# Side-chain requirements of a minibinder against HxlR

The target was HxlR, a helix-turn-helix transcriptional activator from Paenibacillus.

Target sequence: MDSTMASCGDNTALARSVLKILEGKWTFHVLAQLSKKQPLRFNELRRQLGNMNTKGLTDTLRHLEKNEIIDREVFPTVPVSVQYSLTPKGLEMLVVLAAMKQWGQKWLS

Starting sequence of the 89-residue minibinder: MEEYIKKLRELLESGDLSRNERVLEVASEGVVFFKNLRVSSENKAARDFVAADFRMLLDEYKSGADEIDLKEFISNALEAVEDLKERLQ

Modelled complex:
């Protein structure tokens, strides 16, 4: 009958896991920028984000890569070329972020 | 600043960066040099980004970053120095 209510209770751990993937000051900014233009090198991404803190961006990219939201592709050129893009998992996360934005626009503005 | 462009390029041509004390030396010197570089107020942010890139390289080397990570940070610092040099011309 109300399988949605039971599933909601059983899915608390999954919801917390999703929130951990999205945590961090710059996570939404990085995902939003990659959704506009990808692939990007580190300094291209930093410039598009208003020259944000290098450590902050590095930590955010590592977090997203660890969670398979972005890909980091390494080209053995001189100098080395490292580029970042969204995975299929990351592209699906954008749908979640869009829903969160719509909710916030309705209830928090 | 040309000397740091040369030093960073030489590092990118080197092998075994994670064990290369030259990385530590260049990163440490670069942090100090760029933090103390006198520039006009409009260029202070660009200077600070360069110093932050050398700081990041230093911190990553000390934490045991792998070869590819170090090459990325060296490349980032190199681009930042080149951009600052052009900006100050």
């Amino acid at each position: 009958m109300d399988s949605t209510m039971a599933s909601c209770g059983d899915n608390t751990a999954l919801a917390r896991s999703v929130l951990k993937i999205l945590e961090g000051k710059w996570t939404f900014h990085v995902l939003a920028q990659l959704s506009k233009k990808q692939p990007l090198r580190f300094n291209e991404l930093r410039r598009q984000l208003g020259n944000m803190n290098t450590k902050g961006l590095t930590d955010t990219l590592r977090h997203l890569e660890k969670n398979e939201i972005i890909d980091r592709e390494v080209f053995p050129t001189v100098p080395v070329s490292v580029q970042y893009s969204l995975t299929p998992k990351g592209l699906e996360m954008l749908v979640v972020l869009a829903a969160m934005k719509q909710w916030g626009q309705k209830w928090l503005s | 600043m040309e000397e740091y462009i040369k030093k960073l390029r030489e590092l990118l041509e080197s092998g075994d960066l994670s064990r290369n004390e030259r990385v530590l030396e260049v990163a440490s010197e670069g942090v100090v040099f760029f933090k103390n570089l006198r520039v006009s107020s409009e260029n202070k942010a660009a200077r600070d980004f360069v110093a932050a890139d050398f700081r990041m390289l230093l911190d990553e080397y000390k934490s045991g970053a792998d070869e590819i990570d170090l090459k990325e940070f060296i490349s980032n610092a190199l681009e930042a120095v080149e951009d600052l040099k052009e900006r100050l011309q």

The site on HxlR spanned helices, strands and adjoining loops. It was rich in arginine, with R41, R46, R47, R62 and R72 lying among polar residues such as N43, T54 and T58 and the more hydrophobic F42, V74, V82 and Y84. The starting binder faced this surface mainly through helices 3 and 4.

Every structure described here, like every gain, loss or absence of change, was estimated by computation rather than measured. Each candidate was made from the best design so far and compared with it.

## Helix 3 and its surroundings

The first candidate, D53E+K71E+S75A, underperformed the starting design in silico by a wide margin. On helix 3, binder D53 had formed a salt bridge with target R46 and a hydrogen bond with T54. On helix 4, K71 had rested against target V80, while S75 had grazed target P79 and V80. The mutant could not be placed reliably on the target. The longer glutamate at position 53 may have disturbed a closely fitted polar contact, but its effect could not be separated from those of the other mutations.

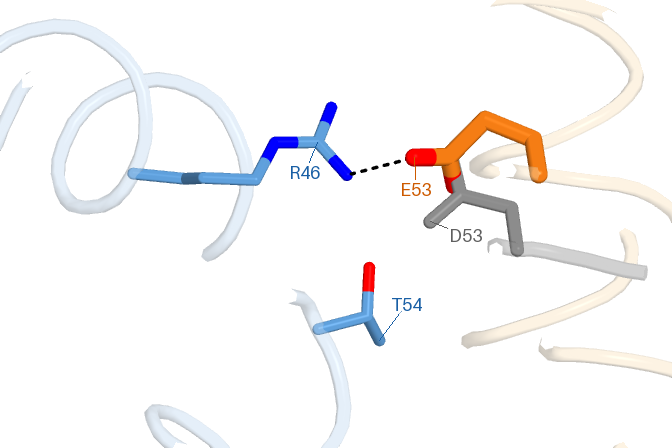
Binder mutation D53E beside target R46 and T54, with the old side chain in gray, the new one in orange and the target residues in blue. Dashes in these pictures mark polar contacts in a single prediction; the text follows the consensus of the predictions, so the two can differ.

M56F outperformed the starting design in silico and was carried forward. Both the methionine and the phenylalanine at this helix 3 position lay against target T54, K55 and T58. Since the partners were unchanged, the gain probably came from a better fit. A broad, rigid ring can cover threonine methyl groups and the aliphatic stem of a lysine while giving up less conformational freedom than methionine does.

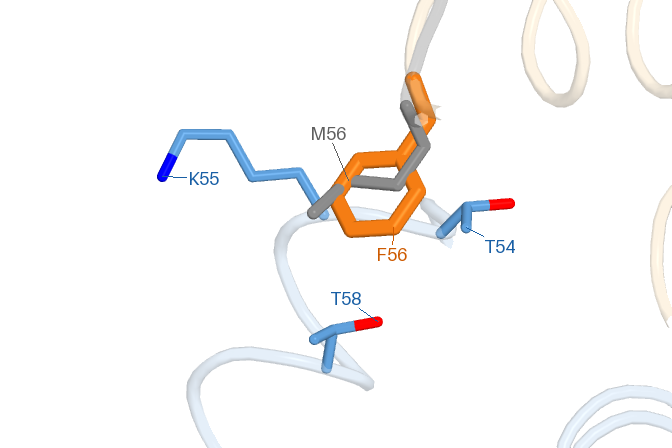
Binder mutation M56F with target T54, K55 and T58.

The combination F49Q+F56S+N76W greatly underperformed the M56F design in silico. Beforehand, binder F49 had leaned on target N51, and F56 had covered the patch around target T54. Binder N76, on helix 4, had fitted against target F42 and N43, with a backbone hydrogen bond to the latter. No dependable bound arrangement emerged afterwards. Removing aromatic surface from helix 3 and crowding position 76 with tryptophan were both plausible causes.

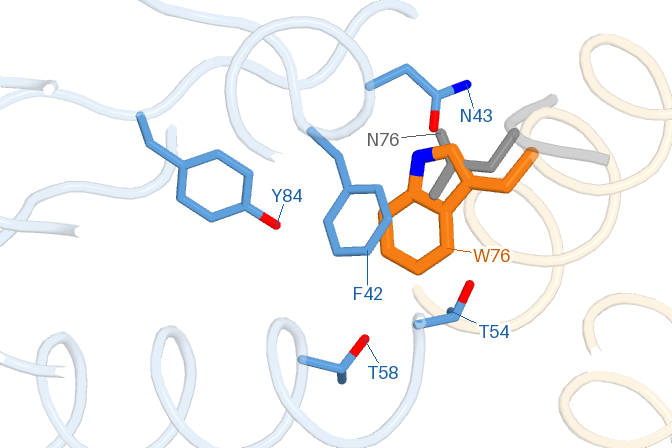
Binder mutation N76W among target F42, N43, T54, T58 and Y84.

S14A made no appreciable difference in silico and was not retained. Neither serine nor alanine at this binder loop position kept in contact with the target, so the hydroxyl group appeared to contribute little to the interface.

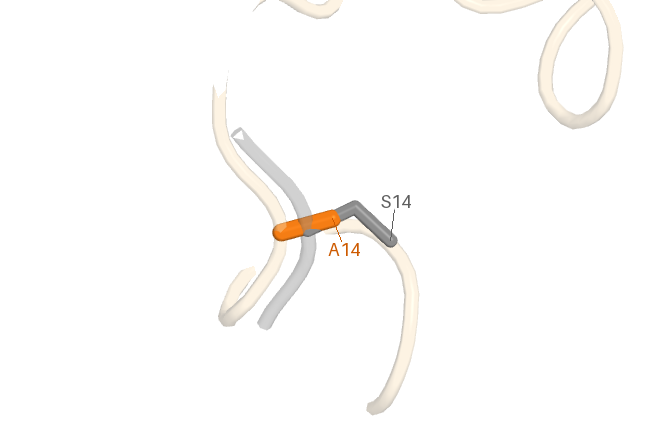
Binder mutation S14A, with no target residue near enough to be drawn.

F49L+F73A+D83E outperformed the M56F design in silico, and all three mutations passed into the best design so far. On helix 3, L49 kept the contact with target N51 and also settled against R46. On helix 4, F73 had only brushed target T58 and R62, and alanine made no lasting contact there. Binder E83 preserved the salt bridge that aspartate had made with target R47. A better seated leucine, the removal of a little-used ring or the longer reach of glutamate could each have helped, but none was tested alone.

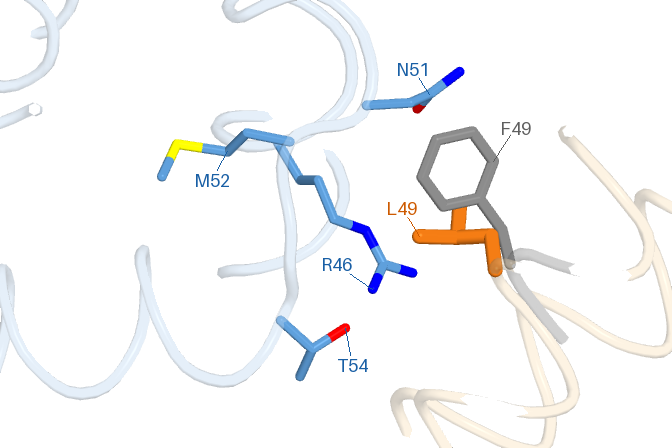
Binder mutation F49L with target R46, N51, M52 and T54.

## Along helix 4

With K71M, the candidate performed about as well in silico as the best design so far, and lysine was kept. Binder K71 had lain against target V80, whereas methionine made only glancing contact with V74 and V80. The lysine had formed no salt bridge with the target, which may explain why its charge could be removed without evident cost.

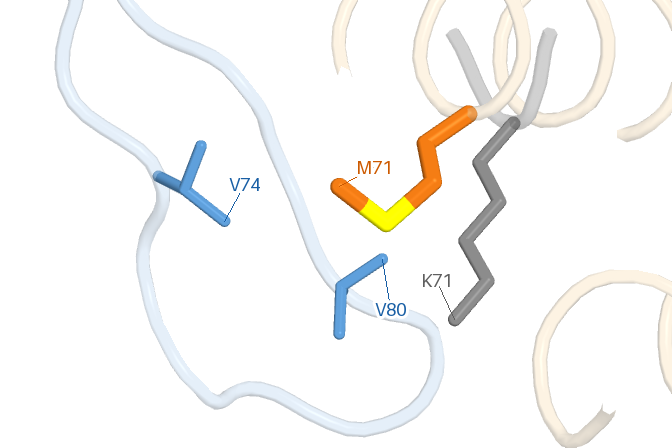
Binder mutation K71M near target V74 and V80.

E79Q underperformed severely in silico. Binder E79 had formed a salt bridge with target R41 while both touching and hydrogen bonding to N43. Glutamine retained the interactions with N43 but lost the salt bridge. Packing also fell away elsewhere, between binder L49 and target R46, binder K71 and target V80, and binder N76 and target N43. Because glutamine is nearly the same size and shape as glutamate, the comparison pointed to the negative charge as the important property.

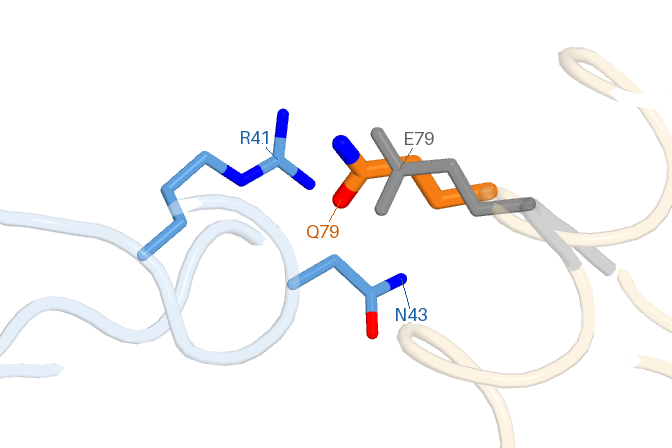
Binder mutation E79Q with target R41 and N43.

The candidate carrying E72D also underperformed in silico, though less sharply. Aspartate kept the salt bridge to target R72, the contact with V82 and the hydrogen bond to Y84, but it no longer packed against that tyrosine. Binder K71 and N76 lost their packing against target V80 and N43, respectively, while binder D69 gained packing against target R62 and binder L78 against target P79. The shorter side chain may have held its polar partners only through a small shift of the helix, at a cost to the overall fit.

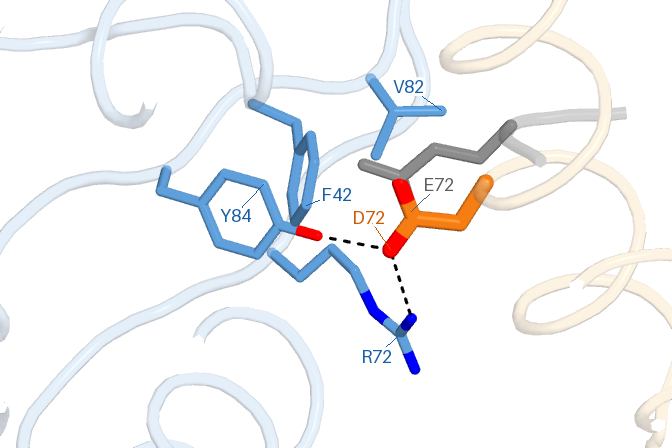
Binder mutation E72D among target F42, R72, V82 and Y84.

N76S caused the design to underperform heavily in silico. The binder's asparagine had nestled against target F42 and N43. Serine still met F42 and formed hydrogen bonds to N43 and R46, and binder E72 gained a contact with target F42, but the packing of position 76 against N43 disappeared. Asparagine probably filled this space in a way that the smaller serine could not, even with a new hydrogen-bonding partner.

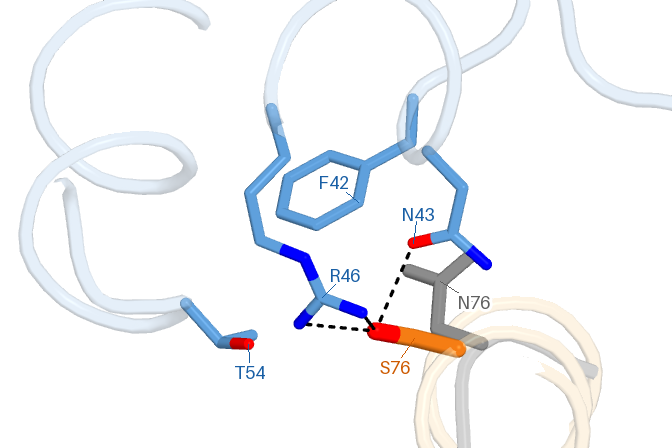
Binder mutation N76S with target F42, N43, R46 and T54.

## The patch around target R62 and R72

The charge reversal E60K greatly underperformed the best design so far in silico. On helix 3, binder E60 had formed a salt bridge with target R62. Lysine placed a positive charge close to the same arginine, so the loss most likely reflected an attraction replaced by a repulsion.

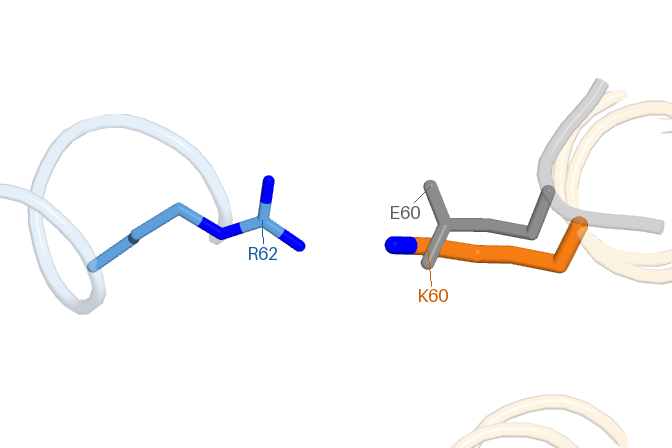
Binder mutation E60K beside target R62.

D69G likewise underperformed by a large margin in silico. From helix 4, binder D69 had formed salt bridges with target R62 and R72, linking a helix and a strand of the site. Glycine was left with only a faint contact to R72, and binder E79 also lost its packing against target N43. The missing carboxylate was the simplest explanation, although glycine's flexibility may also have weakened the helix.

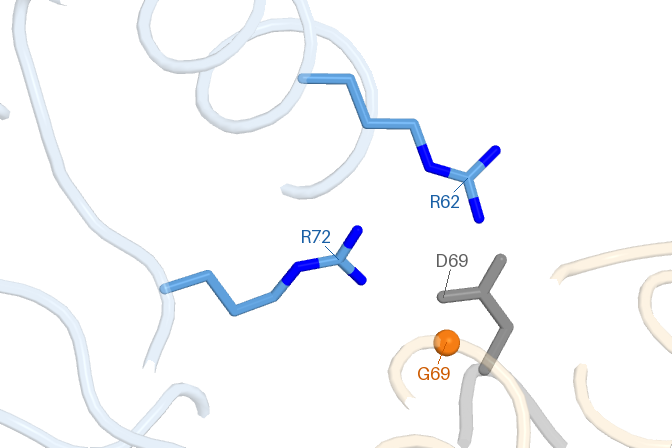
Binder mutation D69G with target R62 and R72.

## Nonpolar positions on helix 4 and the region near target N43

A80V outperformed the best design so far in silico and was adopted. Alanine and valine at this helix 4 position both made only light contact with target N43 and R46, so the contacts did not explain the improvement. The additional methyl groups may have filled a little space at the interface or within the binder.

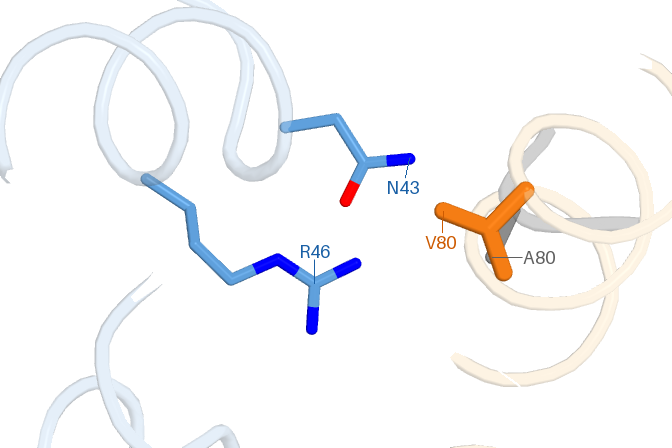
Binder mutation A80V near target N43 and R46.

In silico, I74A was roughly level with the A80V design, and isoleucine was retained. Although position 74 belonged to helix 4, neither side chain engaged the target in a sustained way. Lying on an interface helix was evidently not enough to make a position sensitive.

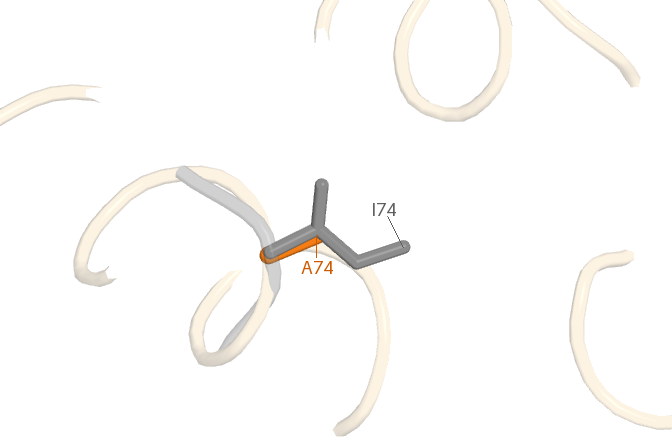
Binder mutation I74A, with no target residue within drawing distance.

The candidate L49F+I68M+E79A strongly underperformed in silico. Phenylalanine at binder position 49 kept the contact with target R46 but lost N51. Binder M68 reached target R72 in addition to V74, which isoleucine had already touched, and binder L78 gained a contact with target P79. Binder E79 had by this stage been forming salt bridges with both target R41 and R47, along with its hydrogen bond to N43, whereas alanine merely skimmed N43. Given the earlier E79Q result, the lost carboxylate was the likeliest cause, although the other mutations may have contributed.

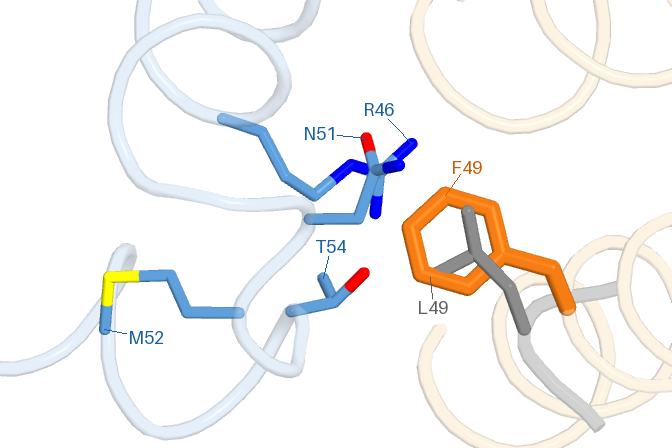
Binder mutation L49F with target R46, N51, M52 and T54.

## Charges on helices 3 and 4

L58R left performance in silico essentially unchanged and was not carried forward. Neither leucine nor arginine at this position on binder helix 3 had a persistent partner on the target. Set beside E60K, the result suggested that the cost of a positive charge depended on whether it faced the target's arginines.

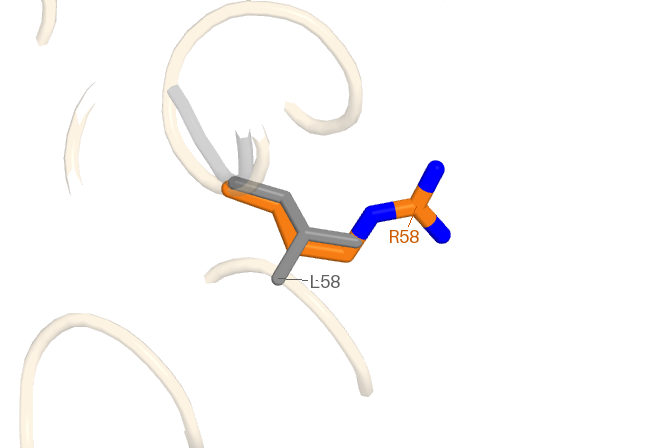
Binder mutation L58R, with no target residue close enough to appear.

E60D underperformed the best design so far in silico. Glutamate had reached from helix 3 to form its salt bridge with target R62, but aspartate, shorter by a methylene group, held no stable contact with the target. Position 60 therefore seemed to require reach as well as charge. The penalty was smaller than for E60K, consistent with losing an attraction without adding a repulsion.

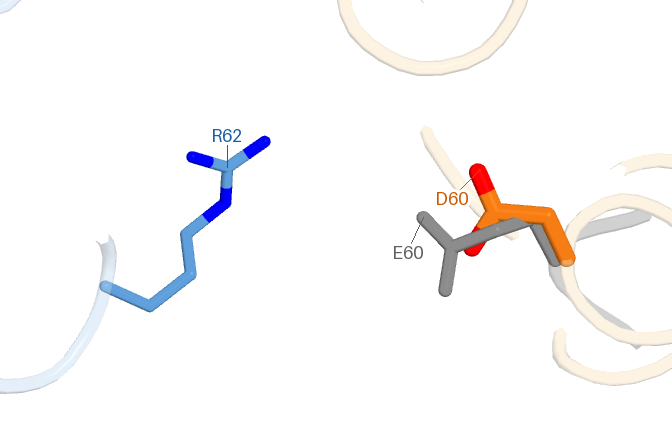
Binder mutation E60D beside target R62.

With D53E+E72A+E83L, the design underperformed drastically in silico. Binder D53 had engaged target R46 and T54, binder E72 had joined target R72, V82 and Y84, and binder E83 had paired with target R47. The mutant's placement was too uncertain for new contacts to be described. Removing acidic groups from both ends of the helix 4 contact face was a plausible cause. D53E had also been present in an earlier candidate that lacked a reliable placement, but it was never tested alone.

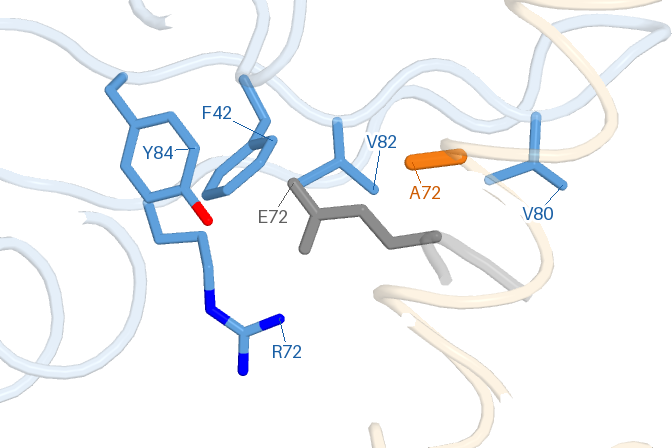
Binder mutation E72A among target F42, R72, V80, V82 and Y84.

## The interface as a whole

The best design overall carried F49L+M56F+F73A+A80V+D83E. It far outperformed the starting design in silico, and its interface was predicted with confidence.

Final sequence: MEEYIKKLRELLESGDLSRNERVLEVASEGVVFFKNLRVSSENKAARDLVAADFRFLLDEYKSGADEIDLKEAISNALEVVEELKERLQ

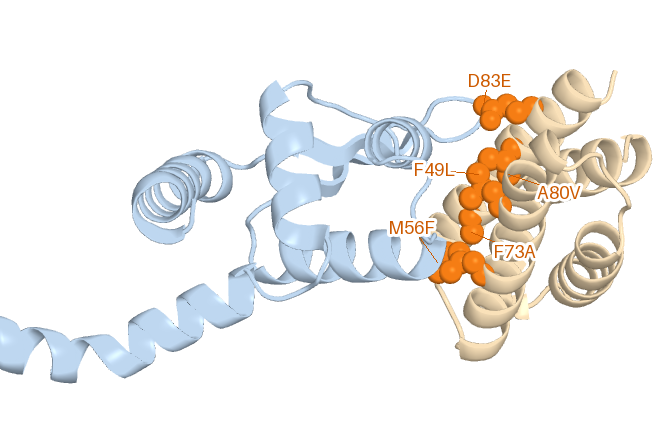
The whole final complex, with the target in pale blue, the binder in pale orange and the side chains that differ from the start as orange spheres.

The predictions favored a binder that met the target's arginines with well placed carboxylates. Single mutations gave the clearest support to binder E60 opposite target R62, binder D69 between target R62 and R72, binder E72 against target R72 and Y84, and binder E79 beside target R41 and R47. Glutamate was preferred to aspartate at positions 60 and 72, and to glutamine at position 79. Binder D53 and E83 completed the pattern at target R46 and R47, although they were changed only alongside other residues.

Between these charges, the predictions favored phenylalanine over methionine at binder position 56, against target T54, K55 and T58. They also preferred asparagine to serine at position 76, against target F42 and N43, and valine to alanine at position 80. Binder L49 and I68 supplied further nonpolar contact, with their individual contributions unresolved, while positions 14, 58, 71 and 74 tolerated the substitutions tried. The changes to avoid, on this computed evidence, were removing or reversing the charges that faced the arginines, shortening the glutamates at positions 60 and 72, and shrinking the side chain at position 76.